# Editing an antibody against an XRE family transcriptional regulator

Target, an XRE family transcriptional regulator from Bacteroidota (possibly a single domain of it): MLMLNKMDFAERLKELRKRKGISQSELAELIEVHFTQVSRYERGETKPNAEAMTKLAKALDTTVDYLMNGTADDVVQDAGLEKELISRFKEVQSLDTEDKKTVLSLMDAYIAKTKIQTLLHAK

Starting antibody Fv (numbered sequentially along each chain, with H: marking heavy-chain residues and L: light-chain residues): VH: QVQLVQSGSEVKKPGASVKVSCKASGYSFIDSRISWVRQAPGQGLEWMGWIYVKFGFTKYGNNLQGRVTVTTDTSTATAYMEVRSLTSDDTAVYYCARGQLGVPGSVMAVWGQGTLVTVSS VL: DVVMTQSPLSLPVTLGQPASISCRSSQSLVDDDGDTGLNWFQQRPGQSPRRLIYKASNRDSGVPDRFSGSGSGTTFTLKISRVEAEDVGIYYCMQNIQLPYTFGQGTKVEIK

Predicted complex (target, then binder):
Amino acid sequence: MLMLNKMDFAERLKELRKRKGISQSELAELIEVHFTQVSRYERGETKPNAEAMTKLAKALDTTVDYLMNGTADDVVQDAGLEKELISRFKEVQSLDTEDKKTVLSLMDAYIAKTKIQTLLHAK
Amino acid sequence: QVQLVQSGSEVKKPGASVKVSCKASGYSFIDSRISWVRQAPGQGLEWMGWIYVKFGFTKYGNNLQGRVTVTTDTSTATAYMEVRSLTSDDTAVYYCARGQLGVPGSVMAVWGQGTLVTVSS
Amino acid sequence: DVVMTQSPLSLPVTLGQPASISCRSSQSLVDDDGDTGLNWFQQRPGQSPRRLIYKASNRDSGVPDRFSGSGSGTTFTLKISRVEAEDVGIYYCMQNIQLPYTFGQGTKVEIK
């Protein structure tokens, strides 16, 4: 699912740094660069190499994968999915196997009904 | 109460080394950035370097990088600073100072009492 | 290296009167977020330095409200609204925007 366009690497870096309460200067010290290099990363002018990315992840208590790609929630949010639907799916996952199948069957039936109705009105 | 207690004064001959300790109490040592600052008699303050305890990252002042080593022992909550190849120009009071990782503006918020190191022939 | 320049270097004051210490940096101390890496320290005779102000204007806990910091960019001021006898000592500004951290020369405050 590659419809991501709300928060890129530069924005995730800046947001995570701010959440940790670390200044650009402090982060630069932790990854052994001049603070202007952190500024360039956060403006999207330069991407860190593998070594710098590893240091960033360690300094911010996160993973290289998160910095580069975000979480599954970020991916779903960037694809335009409603938070309420995501929340409901998480609740469905906690149901026992029989109840889970029932909910999925109901969803399938309603979606199929809607598709049939759309085809009939198009004609 | 947050405290930094340093080791006692020392007298050294030129060419020797000195190792100053800085024991922390009253806070999480692992989350500390420990800076070292020295003050020659009648002079101002000079930043010597720091260590981020959690990560083990160190940085040193430009004039001192080759002679100064900063280390920590987390089991005793103690930071150490060693200056090698001492000269009379290294006679000073040496301070440790603490900031907290993840707390903005915490740099050198808490200071030790200072350790006088005298280098004389 | 960032050069920090204090003035005056010696400041005789009268008890109960205001005092002002200036600090100028050779380059801007402000980052992209508007945070300022400028700190003020007090060193009383025979004592360790004590931090008074961080980020140019924020007082540390336990610092009397007669102390205030101001300024931006490259020019900064520490003010004591009403000098008390315990305020005697040397005051230093320090920048922590980039390594190496550097201090001003110090301003010695004495009672006339």
């Amino acid at each position: 699912m590659l419809m991501l366009n709300k928060m890129d690497f530069a924005e995730r870096l800046k947001e995570l740094r701010k959440r940790k309460g670390i200044s650009q200067s402090e982060l630069a010290e932790l990854i052994e660069v001049h603070f202007t290099q952190v500024s360039r990363y956060e403006r999207g002018e330069t991407k860190p190499n593998a070594e710098a990315m590893t240091k960033l992840a360690k300094a911010l208590d996160t993973t290289v994968d998160y910095l580069m790609n975000g979480t599954a929630d970020d991916v779903v949010q960037d694809a335009g999915l409603e938070k309420e639907l995501i929340s409901r799916f998480k609740e469905v996952q906690s149901l026992d196997t029989e109840d889970k199948k029932t909910v999925l069957s109901l969803m399938d039936a309603y979606i199929a009904k809607t598709k049939i109705q759309t085809l009939l009105h198009a004609k | 109460q947050v405290q930094l207690v340093q080791s006692g004064s020392e007298v050294k001959k030129p060419g020797a080394s000195v190792k100053v300790s800085c024991k922390a109490s009253g806070y999480s040592f692992i989350d500390s950035r420990i800076s070292w600052v020295r003050q020659a008699p009648g002079q101002g303050l000079e930043w010597m370097g720091w260590i981020y305890v959690k990560f083990g990252f160190t940085k040193y002042g430009n004039n001192l990088q080759g002679r100064v080593t900063v280390t920590t022992d987390t089991s005793t909550a103690t930071a150490y600073m060693e200056v090698r190849s001492l000269t009379s120009d290294d006679t000073a009071v040496y301070y440790c100072a603490r900031g907290q990782l993840g707390v903005p503006g915490s740099v050198m918020a808490v200071w030790g009492q200072g350790t006088l190191v005298t280098v004389s022939s | 290296d960032v050069v920090m320049t204090q003035s005056p270097l010696s400041l005789p004051v009268t008890l109960g009167q205001p005092a002002s210490i200036s600090c100028r940096s050779s380059q801007s101390l402000v980052d992209d977020d508007g945070d300022t890496g400028l700190n003020w320290f007090q060193q009383r005779p025979g004592q360790s330095p004590r931090r008074l102000i961080y980020k140019a204007s924020n007082r540390d806990s336990g610092v009397p409200d007669r102390f205030s910091g101001s300024g931006s960019g490259t020019t900064f001021t520490l003010k004591i609204s009403r000098v008390e006898a315990e305020d005697v000592g040397i005051y230093y500004c320090m920048q922590n925007i980039q390594l190496p951290y550097t201090f001003g020369q110090g301003t010695k405050v004495e009672i006339k």

All structures and outcomes here came from computation, not from experiment.

## Serine in place of H:Gly102

With serine in place of H:Gly102, the mutant was predicted to bind less tightly than the parent sequence, meaning the best design so far. The glycine, in CDR-H3, had only grazed the target's Lys20, Gly21 and Ile22. The mutant could not be placed reliably on the target, so its contacts were unknown.

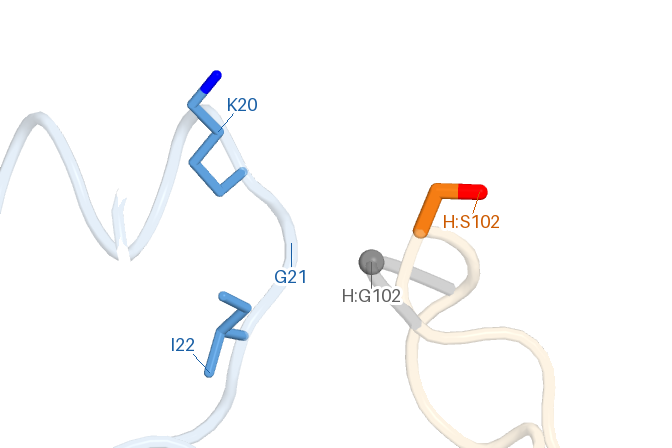
Serine in place of H:Gly102, laid onto the parent's pose near target Lys20, Gly21 and Ile22, with the old side chain gray, the new one orange and target residues blue. Here and below, any dashes link polar atoms that lie close in one sampled model; some don't hold up in repeat predictions, and the text doesn't count them.

## Leucine in place of H:Gly102

For leucine in place of H:Gly102, predicted binding was lower. Again no dependable pose emerged. Since both a small polar and a larger nonpolar side chain fared worse, the loop may have needed glycine's compactness or backbone freedom.

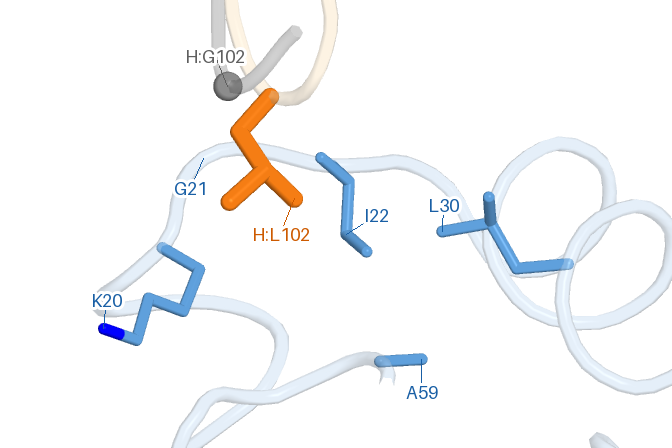
Leucine in place of H:Gly102, with target Lys20, Gly21, Ile22, Leu30 and Ala59.

## Asparagine in place of H:Phe55, tryptophan in place of L:Asn96

Modelled affinity after putting asparagine in place of H:Phe55 and tryptophan in place of L:Asn96 stood below that of the parent sequence. The phenylalanine, in CDR-H2, had rested against target Leu30, Lys58 and Ala59, while L:Asn96, in CDR-L3, had skimmed Ser25 and Glu29. The mutant's pose was uncertain, and neither the lost ring nor the added bulk could be singled out as the cause.

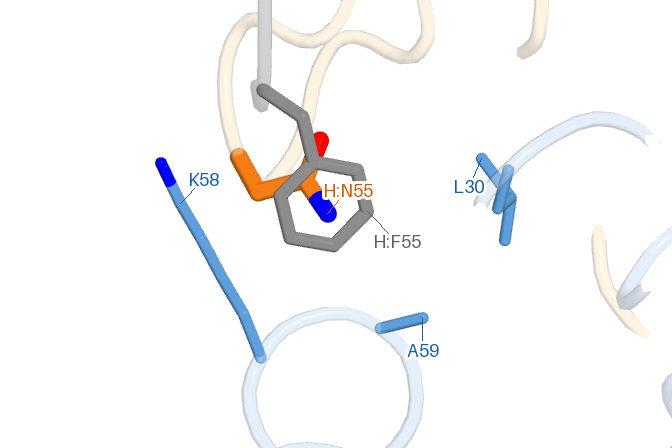
Asparagine in place of H:Phe55, with target Leu30, Lys58 and Ala59.

## Serine in place of L:Asn96

The mutant with serine in place of L:Asn96 was predicted to bind about as tightly as the parent sequence, which was retained. Both residues made only glancing contact with target Ser25 and Glu29, suggesting that asparagine's amide contributed little.

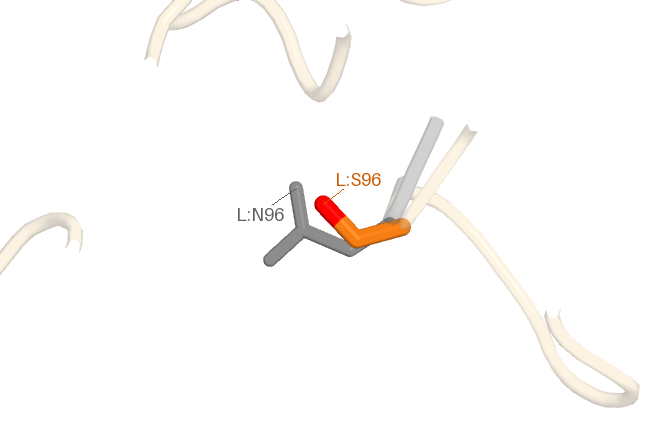
Serine in place of L:Asn96, with no target residue near enough to be drawn.

## Glutamine in place of H:Arg33, leucine in place of L:Ile97

For glutamine in place of H:Arg33 together with leucine in place of L:Ile97, predicted binding was far higher, and this mutant became the parent sequence. The arginine, in CDR-H1, had formed salt bridges with target Glu26 and Glu29, whereas glutamine merely brushed Glu29. In CDR-L3, leucine kept isoleucine's backbone hydrogen bond to Ser25 and its packing against Phe35. Elsewhere, H:Leu101 settled against target Ile22, and H:Lys59 stopped packing against Glu32.

Salt bridges must repay the cost of stripping water from their charges, so trading them for nonpolar contact may have helped. Neither edit could be credited alone.

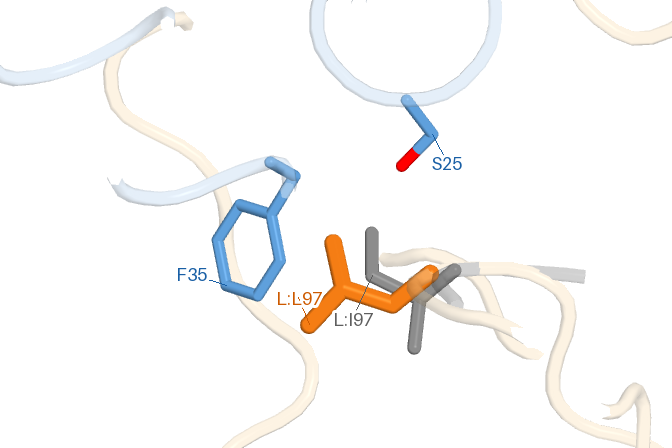
Leucine in place of L:Ile97, with target Ser25 and Phe35.

## Tyrosine in place of H:Phe55, tryptophan in place of L:Leu97

Computed affinity after putting tyrosine in place of H:Phe55 and tryptophan in place of L:Leu97 stood far below that of the parent sequence. Tyrosine still met target Leu30 and Lys58 but no longer Ala59, while tryptophan preserved the contacts with Ser25 and Phe35. H:Leu101 lost Ile22, and a salt bridge that the parent made between H:Lys59 and target Glu32 disappeared. Either larger side chain might have nudged the interface out of register.

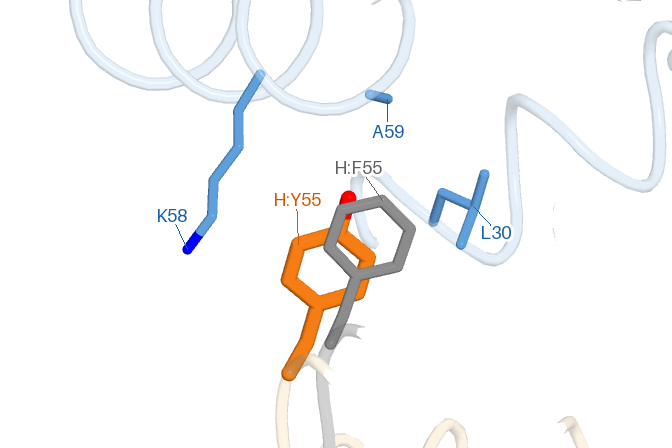
Tyrosine in place of H:Phe55, with target Leu30, Lys58 and Ala59.

## Tyrosine in place of L:Asp31

With tyrosine in place of L:Asp31, the mutant was expected to bind far less tightly than the parent sequence. This CDR-L1 aspartate had made only faint contact with target Gln24. The mutant yielded no trustworthy pose, so contacts could not explain the drop.

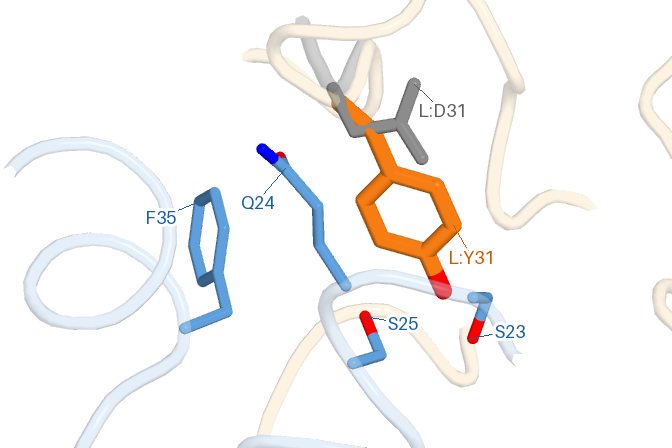
Tyrosine in place of L:Asp31, laid onto the parent's pose near target Ser23, Gln24, Ser25 and Phe35.

## Isoleucine in place of both H:Phe55 and L:Leu97

For isoleucine in place of both H:Phe55 and L:Leu97, modelled binding was far lower. H:Ile55 reached target Leu30 and Lys58 but missed Ala59. L:Ile97 stayed against Phe35 but lacked the backbone hydrogen bond to Ser25. Isoleucine had made that bond in the starting design, so its loss probably depended on the surrounding edits.

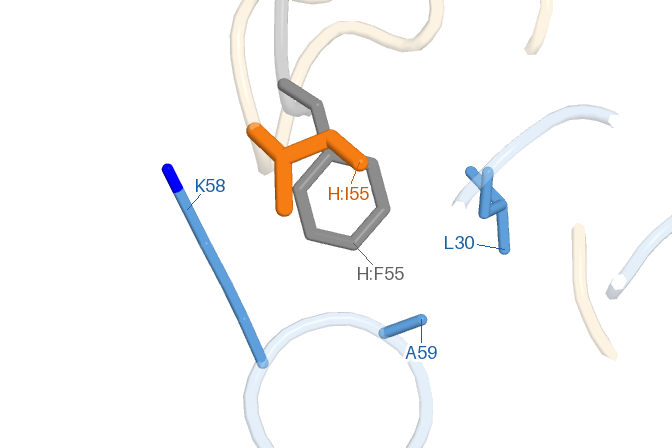
Isoleucine in place of H:Phe55, with target Leu30, Lys58 and Ala59.

## Proline in place of H:Phe55

Predicted affinity with proline in place of H:Phe55 stood below that of the parent sequence. Firm packing against target Leu30, Lys58 and Ala59 dwindled to a light touch on the first two. Proline's short ring was probably unable to cover this patch.

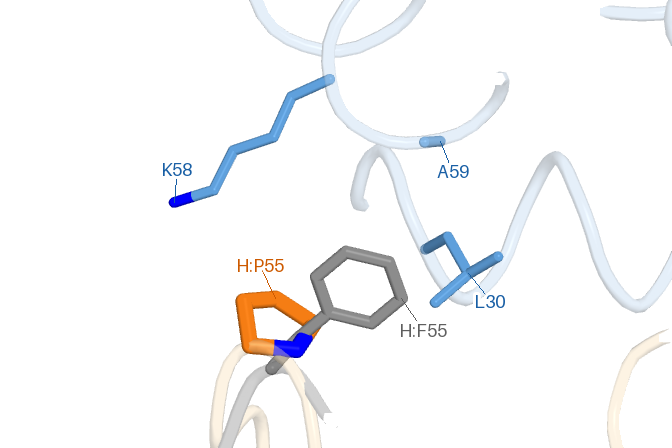
Proline in place of H:Phe55, with target Leu30, Lys58 and Ala59.

## Glycine in place of H:Pro104

The mutant with glycine in place of H:Pro104 was predicted to bind less tightly than the parent sequence. The CDR-H3 proline had lain against target Gly21, and glycine instead formed a hydrogen bond with it, backbone to backbone. L:Asn96 also gained a backbone hydrogen bond to Ser25. These bonds apparently did not make up for proline's packing or its stiffening of the loop.

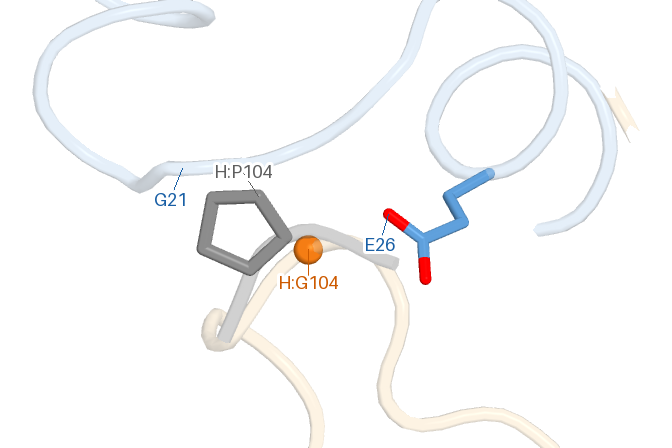
Glycine in place of H:Pro104, with target Gly21 and Glu26.

## Glycine in place of L:Asp32

For glycine in place of L:Asp32, predicted binding was higher, and the edit was carried forward. The CDR-L1 aspartate had packed against target Gln24, hydrogen-bonded to Ser39 and formed a salt bridge with Arg43. Glycine gave these up and kept only the backbone hydrogen bond to Gln24, but neighboring L:Asp31 now leaned on target Phe35. Removing the side chain may have let the loop sit more snugly.

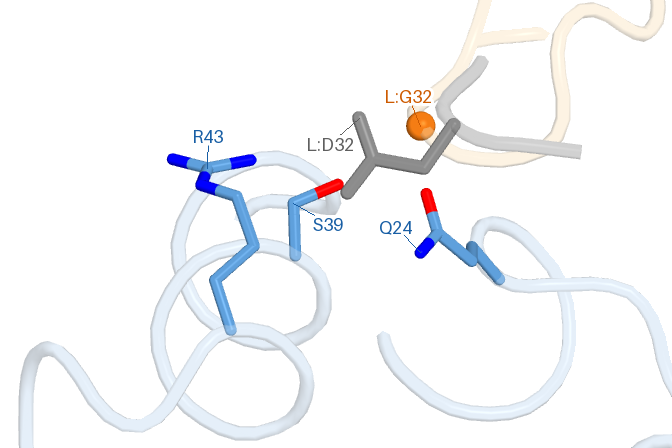
Glycine in place of L:Asp32, with target Gln24, Ser39 and Arg43.

## Leucine in place of H:Phe55

Computed affinity with leucine in place of H:Phe55 stood far below that of the parent sequence. Leucine held on to target Lys58 but lost Leu30 and Ala59, suggesting that nonpolar character alone was not enough. Every replacement here with a reliable pose had lost Ala59, which pointed to the value of phenylalanine's particular shape.

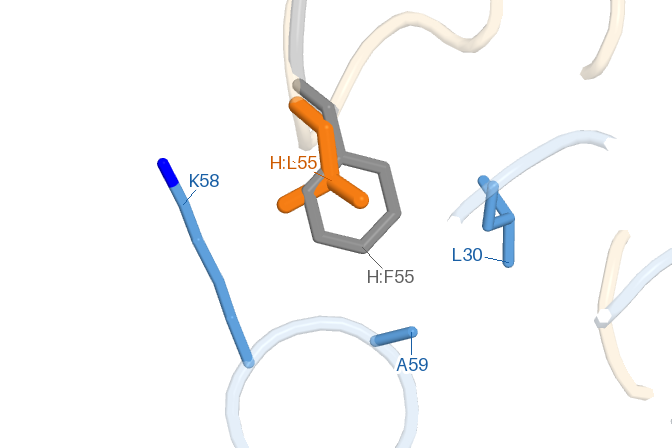
Leucine in place of H:Phe55, with target Leu30, Lys58 and Ala59.

## Arginine in place of H:Phe57

With arginine in place of H:Phe57, the mutant was predicted to bind more tightly than the parent sequence, and it took over that role. The CDR-H2 phenylalanine had contacted target Leu30. Arginine instead lay along Glu32 and formed a salt bridge with it, while H:Lys59 lost its own bridge to that residue. Arginine may have been the better partner because it offered both packing and opposite charge.

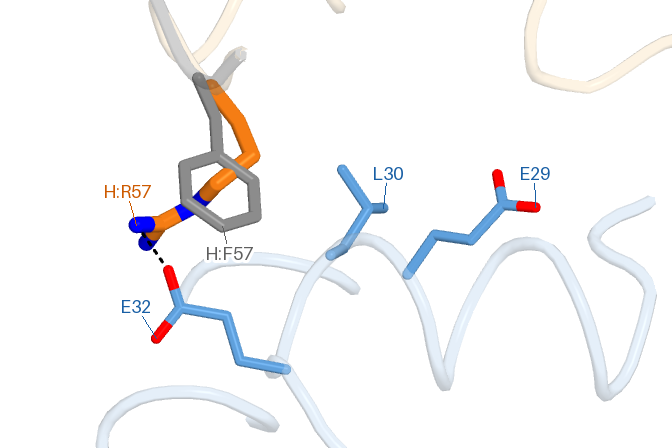
Arginine in place of H:Phe57, with target Glu29, Leu30 and Glu32.

## Leucine in place of L:Gly32

For leucine in place of L:Gly32, expected binding was far lower. Leucine pressed against target Ser39 but lost the backbone hydrogen bond to Gln24 that both glycine and aspartate had made. H:Leu101 also lost its packing with target Glu26, as did L:Leu99 with Glu29. A bulky nonpolar group in this polar spot probably displaced the loop and disturbed the wider interface.

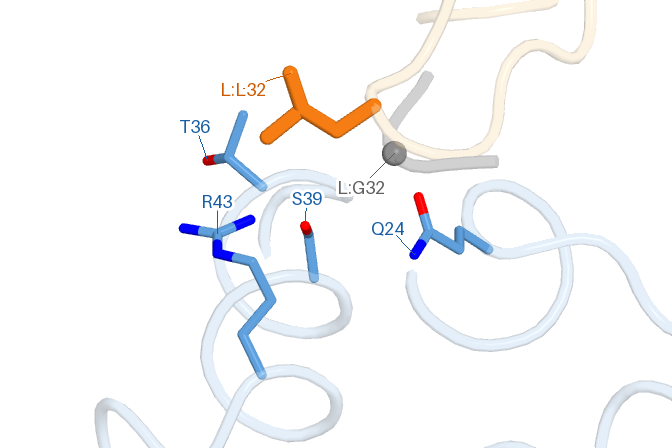
Leucine in place of L:Gly32, with target Gln24, Thr36, Ser39 and Arg43.

## Phenylalanine in place of L:Leu97

Modelled affinity with phenylalanine in place of L:Leu97 stood far below that of the parent sequence. The contacts with target Ser25 and Phe35 survived, but H:Leu101 came away from Glu26. The earlier mutant with tryptophan here had also lost an H:Leu101 contact, so an aromatic ring may have shifted the fit, although the local contacts did not explain so large a drop.

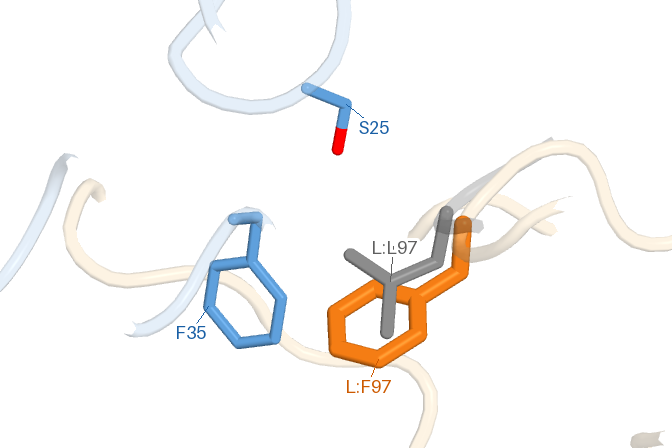
Phenylalanine in place of L:Leu97, with target Ser25 and Phe35.

## The resulting design

The best design carried glutamine in place of H:Arg33, arginine in place of H:Phe57, glycine in place of L:Asp32 and leucine in place of L:Ile97. It was predicted to bind far more tightly than the starting design, with a confidently modelled interface.

Final sequence: VH: QVQLVQSGSEVKKPGASVKVSCKASGYSFIDSQISWVRQAPGQGLEWMGWIYVKFGRTKYGNNLQGRVTVTTDTSTATAYMEVRSLTSDDTAVYYCARGQLGVPGSVMAVWGQGTLVTVSS VL: DVVMTQSPLSLPVTLGQPASISCRSSQSLVDGDGDTGLNWFQQRPGQSPRRLIYKASNRDSGVPDRFSGSGSGTTFTLKISRVEAEDVGIYYCMQNLQLPYTFGQGTKVEIK

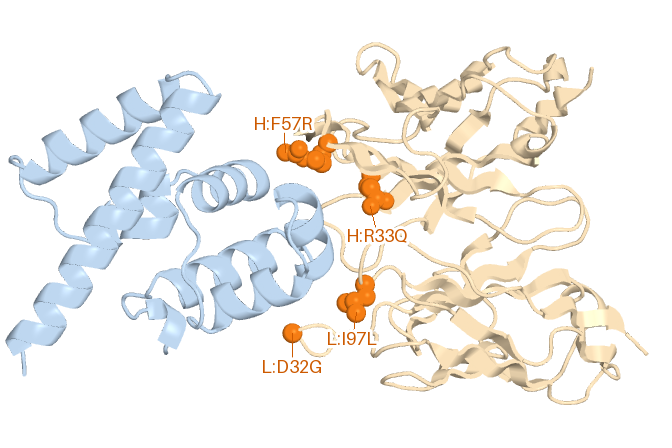
The whole final complex, with the target pale blue, the binder pale orange and side chains that differ from the start shown as orange spheres.

## What this target wants from a binder

The predictions favored phenylalanine at H:55 against target Leu30 and Ala59, arginine at H:57 against Glu32, and glycine at L:32, with its backbone bonded to Gln24. They also favored glutamine at H:33 paired with leucine at L:97, the latter engaging Ser25 and Phe35. Glycine at H:102, proline at H:104 and aspartate at L:31 were best left alone, while L:96 tolerated serine.

Several unedited residues also carried the modelled interface. H:Trp50, H:Tyr52, L:Leu99 and L:Tyr101 surrounded target Glu29, and H:Leu101 covered Ile22, Glu26 and Leu30. L:Gln98 hydrogen-bonded to His34. Salt bridges joined H:Lys54 to Asp61 and L:Asp33 to Arg17 and Lys18, although L:Asp33 also sat near the like-charged Glu42.

The predictions argued against replacing the ring at H:55, adding bulk at L:31 or L:32, and placing an aromatic at L:97. Overall they favored a close fit over extra polar bonds, since two of the improved mutants gave up salt bridges as packing appeared elsewhere.